A nanobody against the HPF/RaiA family ribosome-associated protein

The surface covered by the starting nanobody lay mainly along one helix of the target, the HPF/RaiA family ribosome-associated protein from a Phycisphaeraceae bacterium. There, exposed hydrophobic side chains sat among charged and polar neighbours. The footprint also reached the N-terminal strand and a second helical patch.

Target sequence: MKINVRSRTSQVTPSIREWAERRVLFALGQFSARLRVVHVCLSDENGPKGGADQRCLMEARMTPGRGVVAEDRDPDLYAAVSRAAERLGRRVREGLDRERSARRAAPSHRGSRRSGATP

Starting nanobody (VHH, 120 residues): EVQLVESGGGLVQPGGSLRLSCTTSTSLSRLYLVGWYRQAPGKQRELVASIFRSGPPLYADSMKGRFTISRDNARNTVFLEMNNLTTEDTAVYYCNAFLLTSGGRIEAYWGQGTQVTVSS

A model of the two together, with the target as the first chain:
């Protein structure tokens, strides 16, 4: 998979880029075979007033499957990134679990046994 | 192409300690990330800890304070020190690593796993 980090409101520092990459791999690394790319979009939602919310929006593009989106906000951008990554990881896992359950319900799964025979 | 070999698993009593090792076939400096996952019987694989080429390691919240990930670059080895073990820590522990390829893709490699059993 690839990880792309961008900001709508400022330059992406090496520090926040590295943090975002680490948090994404920490949360999603086990799903890497199902991920094509994770887009991370950062923005300062406060403008001139300051102090309110830093925003992190993440999109995991699956292969195969639909994209998964998560976001979070915090006055501390590093915290917003951390929680967005955790939320994205949970949503990716939930999507994969739903996919697994749908396959189990299909008629072709009717004959699955532990005897080891495969049709 | 990258091979990972786990060792150090075994049987231990509750409250005991184990040190897992993951030896890599390439220099740790070439690996973007090395981590430990575990899978208990009937459960999904879950992250335990990760160590990066630079910066501090990260731990799953449930592992904080009991587990320590570290590395020895000279021996191409990453360690997981597990303390105050309980029966809930019984699982197969897997080493995992990520290599950045020339195309900018991050490729994952997995070890075969090492069994940890915590039983009185």
């Amino acid at each position: 998979m690839k990880i792309n980090v961008r900001s709508r409101t400022s330059q992406v520092t090496p520090s926040i880029r590295e943090w975002a990459e680490r948090r994404v791999l920490f949360a999603l690394g086990q799903f890497s075979a199902r991920l094509r790319v994770v887009h991370v979009c950062l923005s300062d939602e406060n403008g001139p007033k300051g102090g309110a919310d830093q925003r992190c929006l993440m999109e995991a593009r699956m292969t195969p499957g639909r994209g998964v989106v998560a976001e979070d906000r915090d006055p501390d951008l590093y915290a917003a990134v951390s929680r967005a990554a955790e939320r994205l990881g949970r949503r990716v896992r939930e999507g994969l679990d739903r996919e697994r359950s749908a396959r189990r319900a299909a008629p072709s799964h009717r004959g699955s046994r532990r005897s080891g025979a495969t049709p | 192409e990258v091979q990972l070999v786990e060792s150090g698993g075994g049987l231990v009593q509750p409250g005991g300690s184990l040190r897992l090792s993951c030896t890599t076939s390439t220099s740790l400096s070439r690996l973007y990330l090395v981590g430990w996952y575990r899978q208990a019987p009937g459960k999904q694989r879950e992250l335990v800890a990760s160590i990066f080429r630079s910066g501090p390691p990260l731990y799953a919240d449930s592992m904080k304070g009991r587990f320590t990930i570290s590395r020895d670059n000279a021996r191409n080895t990453v360690f997981l020190e597990m303390n105050n073990l309980t029966t809930e820590d019984t699982a197969v522990y897997y080493c995992n690593a990520f290599l950045l390829t020339s195309g900018g893709r991050i490729e994952a490699y997995w070890g075969q796993g090492t069994q940890v059993t915590v039983s009185s």

Every structure and binding outcome here was computed, and nothing was measured. Numbering is sequential along each chain and follows no antibody scheme, and residues belong to the binder unless marked as the target's. Each mutant was made from the best design so far, called the reference, and compared with it.

At the start, CDR1 lay against target Glu21 and Leu25, while CDR2 covered target Arg22, Arg23 and Phe26. CDR3 reached the target's N-terminal strand, Leu25 and Gly29, and the framework met target Phe26, Gln30, Arg93 and Asp97.

1. The CDR2 substitutions p.Phe52Leu and p.Tyr59Asn appeared to impair predicted binding to the target. Leu52 still rested against target Arg22, though a leucine offers less flat surface than a ring. Asn59 gave up the tyrosine's light touch on target Phe26, and Ser50 lost its packing there too. Either missing ring could have been responsible, and the starting design remained the reference.

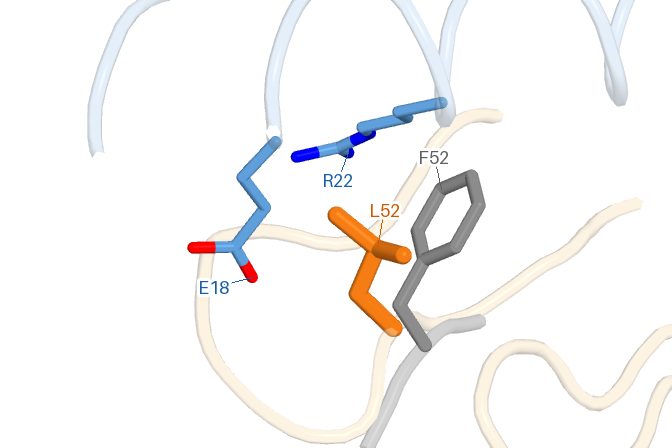
Close-up of p.Phe52Leu, with the old side chain in gray, the new one in orange, and target Glu18 and Arg22 in blue. Dashes in these pictures mark polar contacts in a single prediction; a bond that most other predictions lack is treated as absent in the text.

2. The pair p.Leu58Gln and p.Tyr59His was worth a look, because it impaired modelled binding. In CDR2, Leu58 had packed against target Arg23 and Phe26, whereas the polar glutamine only grazed target Trp19 and Arg22. His59 made no lasting contact, and Ser50 came away from target Phe26. Poorer coverage of that exposed ring was a plausible cause, and neither substitution was kept.

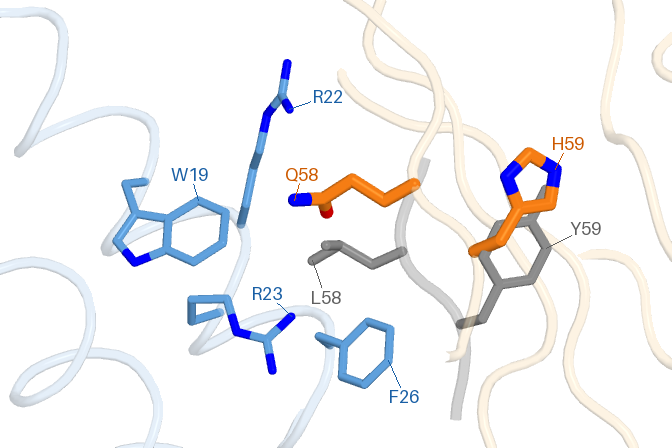
Close-up of p.Leu58Gln and p.Tyr59His with target Trp19, Arg22, Arg23 and Phe26.

3. As a variant of the reference, the mutant with p.Leu58Met and p.Leu100Arg was predicted to be a stronger binder. Met58 preserved the leucine's packing against target Arg23 and Phe26. In CDR3, Leu100 had made no stable contact, but Arg100 formed a salt bridge with target Glu21. That charge pair was an attractive explanation, although it was not tested alone. Both substitutions entered the reference.

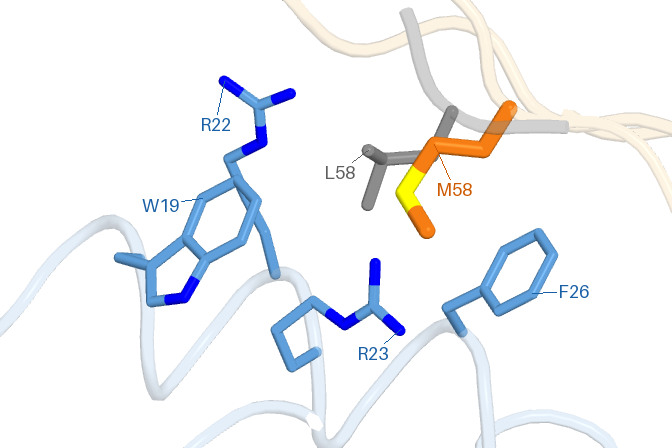
Close-up of p.Leu58Met with target Trp19, Arg22, Arg23 and Phe26.

4. Here p.Tyr59His was examined alone, and computed binding was diminished by it. Both side chains merely brushed target Phe26, so the direct contact explained little. Nearby, Ser50 lost its packing against that residue and Ser54 lost its hydrogen bond to target Glu18, suggesting that the larger ring helped position CDR2. Tyr59 stayed.

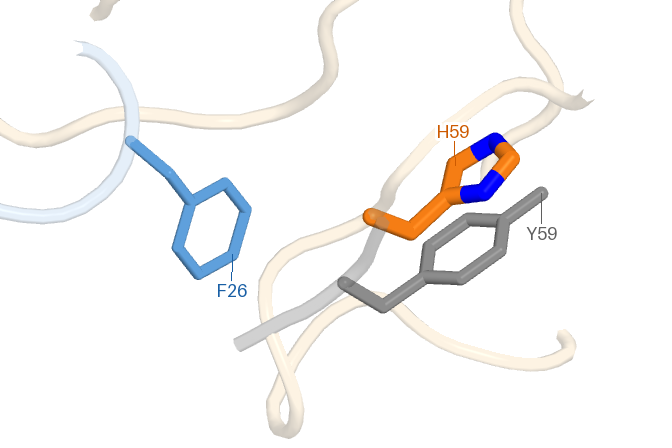
Close-up of p.Tyr59His with target Phe26.

5. With p.Tyr32Phe and p.Met58Leu, the predicted affinity stayed about where it was. In CDR1, Tyr32 had hydrogen-bonded to target Glu21 and packed against target Glu21 and Leu25. Phe32, lacking the hydroxyl, only skimmed the glutamate. Leu58 made the same contacts as methionine. Unless opposing effects cancelled, neither that hydrogen bond nor the choice between leucine and methionine mattered much. The reference was unchanged.

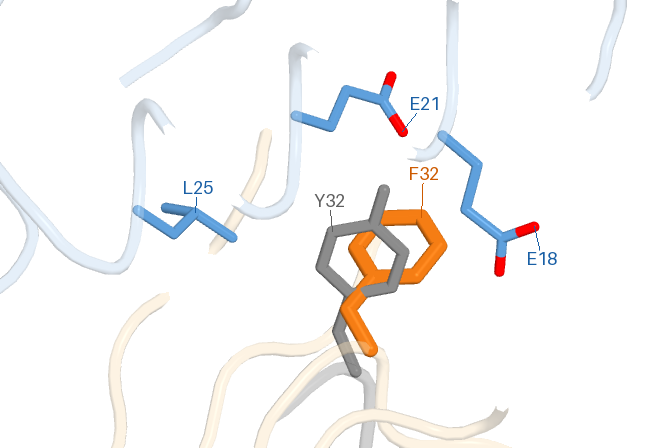
Close-up of p.Tyr32Phe with target Glu18, Glu21 and Leu25.

6. The CDR3 substitution p.Phe98Leu made predicted binding stronger. Leucine sat against target Leu25 and Gly29, just as phenylalanine had. The backbone of Gly103 gained a hydrogen bond to target Lys2, while some contacts elsewhere lapsed. A glycine leaves the helix backbone exposed, and the smaller leucine may have fitted that spot more comfortably, letting the loop settle. Leu98 was carried forward.

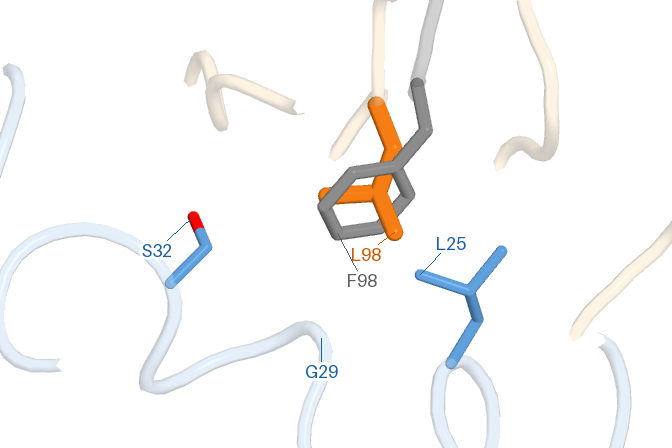
Close-up of p.Phe98Leu with target Leu25, Gly29 and Ser32.

7. In CDR3, p.Ile106Thr appeared to impair modelled binding. Threonine retained both the main-chain hydrogen bond with target Met1 and the packing against target Leu25, although framework Gln44 lost a hydrogen bond to target Arg93. The local contacts did not explain the result, but a smaller, more polar side chain probably suited the hydrophobic leucine less well. Ile106 stayed.

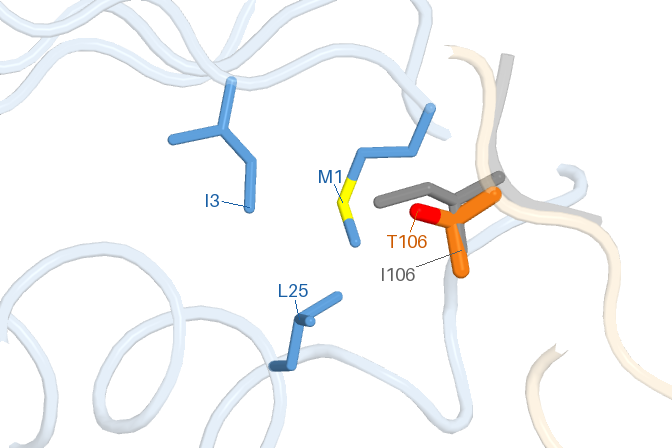
Close-up of p.Ile106Thr with target Met1, Ile3 and Leu25.

8. The combination of p.Phe52Gln and p.Gly103Tyr deserved a look, because it greatly impaired predicted binding. Gln52 stayed against target Arg22 and even added a hydrogen bond to it. In CDR3, Tyr103 only grazed target Lys2, losing the glycine's backbone hydrogen bond, and Leu33 came off target Leu25. The cost may have come from removing the ring, restricting a flexible loop, or both. The mutant was set aside.

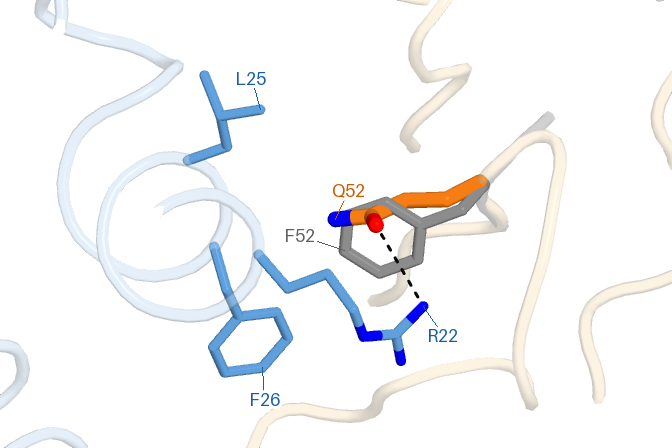
Close-up of p.Phe52Gln with target Arg22, Leu25 and Phe26.

9. As a variant of the reference, the mutant with p.Phe52Glu and p.Leu98Tyr was predicted to be a far weaker binder. Both positions kept their packing, Glu52 added a salt bridge with target Arg22, and Tyr98 hydrogen-bonded to the backbone of target Gly29. However, the backbones of Arg45, Ser54 and Gly103 lost hydrogen bonds to target Arg93, Arg22 and Lys2, respectively. The new polar contacts perhaps failed to repay the cost of shedding water and fitting a bulkier residue at 98. Neither substitution was kept.

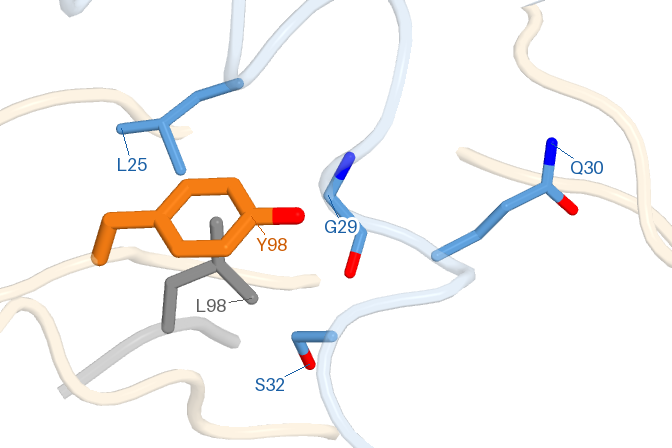
Close-up of p.Leu98Tyr with target Leu25, Gly29, Gln30 and Ser32.

10. Here p.Ala108Gly in CDR3 was examined, and computed binding was enhanced by it. Alanine had lightly touched target Gly29 and Ser32, whereas glycine made a backbone hydrogen bond to that serine. Removing the methyl group probably let the main chain approach or turn more freely. Gly108 joined the reference, despite the loss of the hydrogen bond from Gln44 to target Arg93.

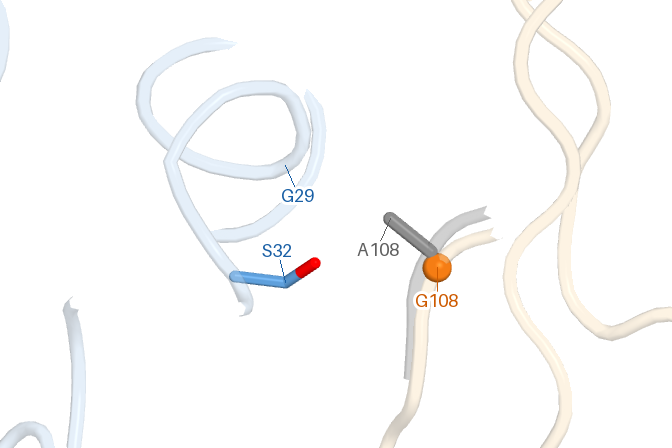
Close-up of p.Ala108Gly with target Gly29 and Ser32.

11. With p.Arg105Glu in CDR3, the expected affinity held about level. Arginine's hydrogen bond to the backbone of target Arg36 gave way to one from glutamate to the backbone of target Met1, and both side chains lay against target Lys2. Charge seemed to matter little here, even beside a lysine. Arg105 stayed.

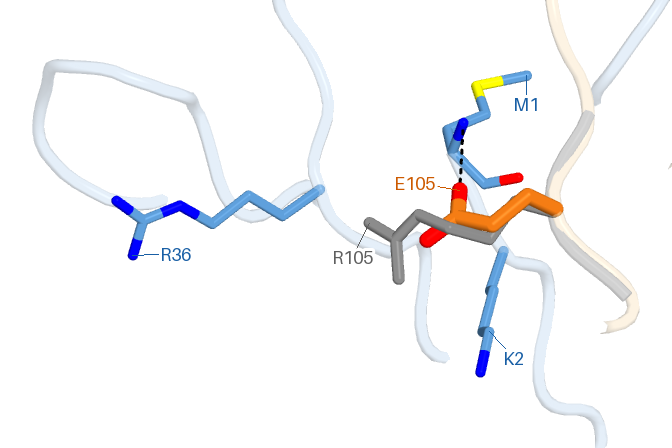
Close-up of p.Arg105Glu with target Met1, Lys2 and Arg36.

12. The substitution p.Met58Phe made modelled binding weaker. Methionine had spanned target Arg23 and Phe26, but the ring packed only against the latter, and the backbone of Pro56 lost its hydrogen bond to target Arg22. An aliphatic chain apparently followed this surface better than a rigid ring did. Met58 was retained.

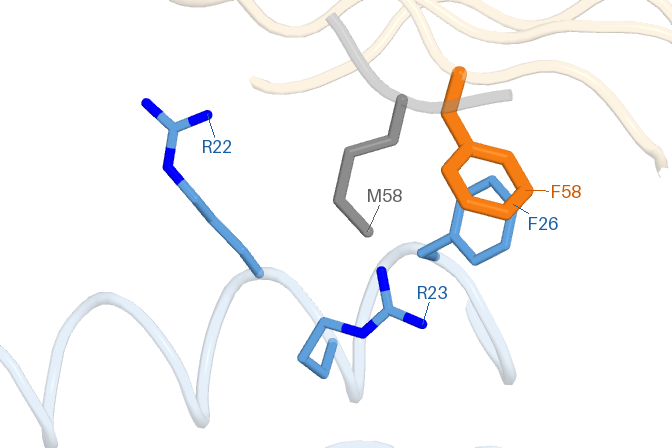
Close-up of p.Met58Phe with target Arg22, Arg23 and Phe26.

13. In CDR3, p.Glu107Leu appeared to have no real effect on predicted binding. Either side chain made only glancing contact with target Ser32, although neighbouring Ile106 gained packing against target Met1. The position probably lay too far toward the rim for its chemistry to count, and the reference kept Glu107.

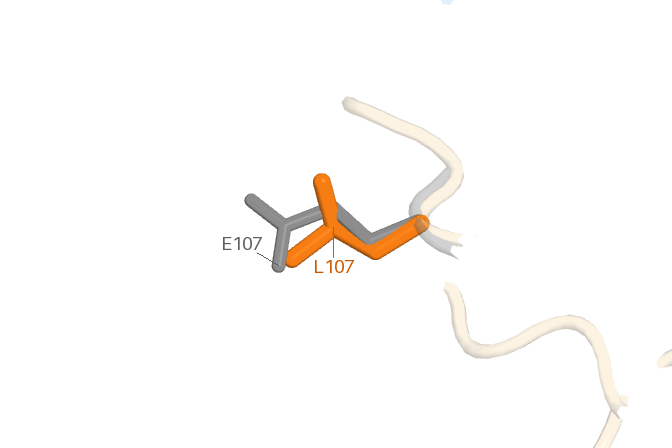
Close-up of p.Glu107Leu, with no target residue near enough to be drawn.

14. The CDR1 pair p.Tyr32Val and p.Leu33Met was worth a look, because it improved computed binding. Both positions still packed against target Leu25, though valine could not keep the hydrogen bond to target Glu21. In CDR2, Phe52 gained contact with target Phe26 and Met58 with target Trp19, while Pro56 lost its backbone hydrogen bond to target Arg22. Broader hydrophobic packing may have outweighed the polar losses. Both substitutions were carried forward, their separate contributions unknown.

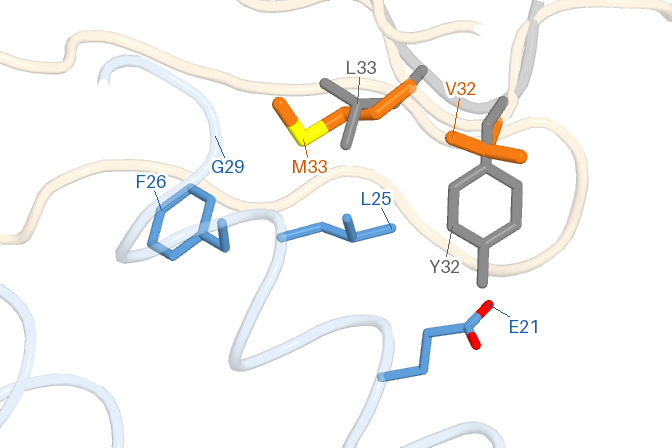
Close-up of p.Tyr32Val and p.Leu33Met with target Glu21, Leu25, Phe26 and Gly29.

15. As a variant of the reference, the CDR2 mutant with p.Ser50Thr and p.Tyr59Phe was predicted to bind about equally well. Thr50 rested on target Phe26 as serine had, and Phe59 brushed it as tyrosine had. The packing just gained by Phe52 and Met58 lapsed, while the Pro56 hydrogen bond returned. Set beside mutant 4, this suggested that the six-membered ring at 59 mattered more than its hydroxyl. The reference stood.

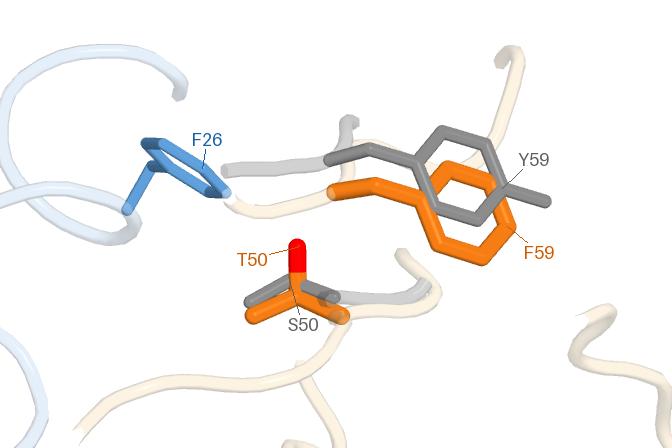
Close-up of p.Ser50Thr and p.Tyr59Phe with target Phe26.

16. Here p.Phe52Ile and p.Ile106Gln were examined, and predicted binding was sharply diminished by them. Ile52 kept contact with target Arg22 and Phe26, adding a backbone hydrogen bond to the arginine and packing against target Leu25. Gln106 held the main-chain bond with target Met1 but lost the isoleucine's packing against target Met1, Ile3 and Leu25. The result echoed the polar substitution in mutant 7, though Ser50, Ser54 and Met58 also lost contacts, so position 52 may have shared the blame. Neither substitution was kept.

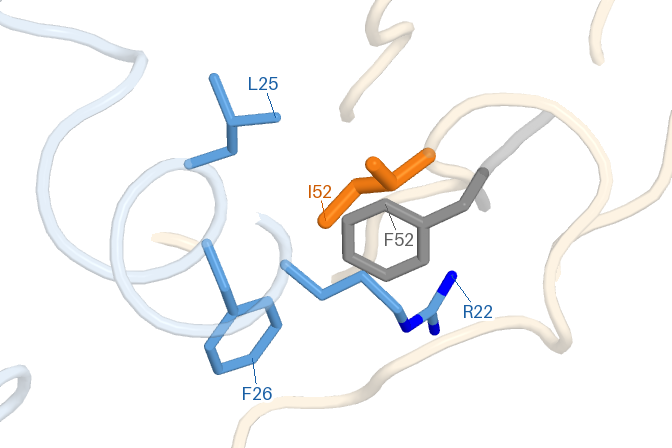
Close-up of p.Phe52Ile with target Arg22, Leu25 and Phe26.

17. With p.Pro56Glu in CDR2, the modelled affinity stayed roughly where it was. Proline had only grazed target Arg22, whereas glutamate formed a salt bridge with it. Meanwhile, Phe52 came off target Phe26, and Asp61 approached the like-charged target Glu86. These shifts may have offset the salt bridge, and Pro56 stayed.

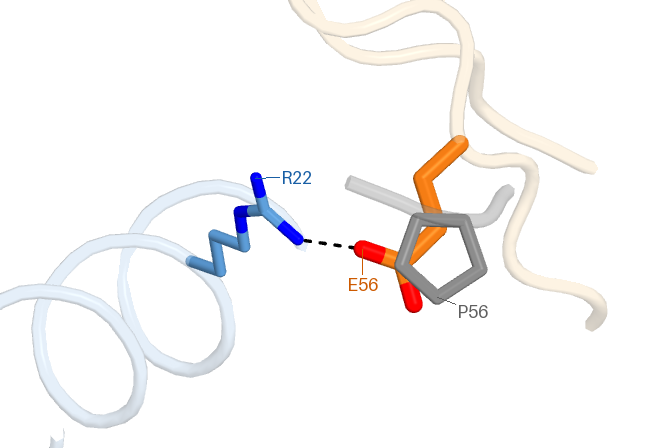
Close-up of p.Pro56Glu with target Arg22.

The best design overall was mutant 14, which carried p.Tyr32Val, p.Leu33Met, p.Leu58Met, p.Phe98Leu, p.Leu100Arg and p.Ala108Gly. It was predicted to bind far better than the starting nanobody, and its interface was modelled with confidence.

Final sequence: EVQLVESGGGLVQPGGSLRLSCTTSTSLSRLVMVGWYRQAPGKQRELVASIFRSGPPMYADSMKGRFTISRDNARNTVFLEMNNLTTEDTAVYYCNALLRTSGGRIEGYWGQGTQVTVSS

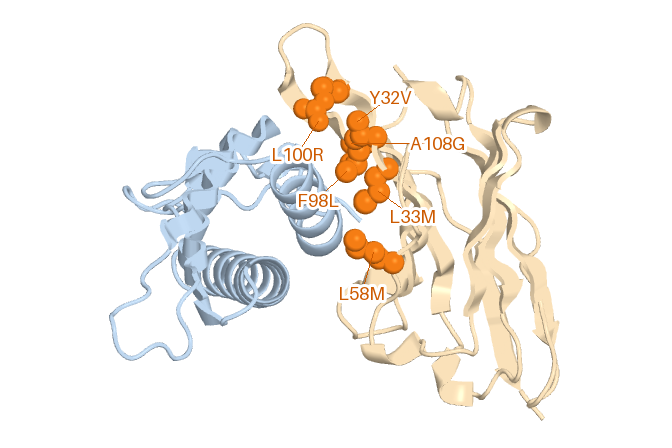
The whole final complex, with the target in pale blue, the binder in pale orange, and side chains that differ from the start as orange spheres.

The predictions favored a binder that covered target Leu25, Phe26 and Gly29 with well-fitted hydrophobic side chains. That meant valine and methionine together at 32 and 33, leucine rather than a ring at 98, and methionine or perhaps leucine at 58. They also favored isoleucine at 106, bridging the target's helix and N-terminal strand, and tyrosine or perhaps phenylalanine at 59. Phenylalanine at 52 seemed worth keeping, since every mutant that replaced it fared worse, although each carried a second substitution.

Around this core, the favored design used Gly108 to bring its backbone to target Ser32, and Arg100, never tested alone, to pair with target Glu21. Framework residues Tyr37, Arg45 and Trp110 held target Gln30, Leu47 met target Phe26, and Gln44 reached target Arg93 and Asp97, but none of these was varied. Changing the charge at 56, 105 or 107 brought no clear gain. The predictions argued against polar residues at 106, phenylalanine at 58 and histidine at 59, and against giving up a good hydrophobic fit merely to add a hydrogen bond or salt bridge.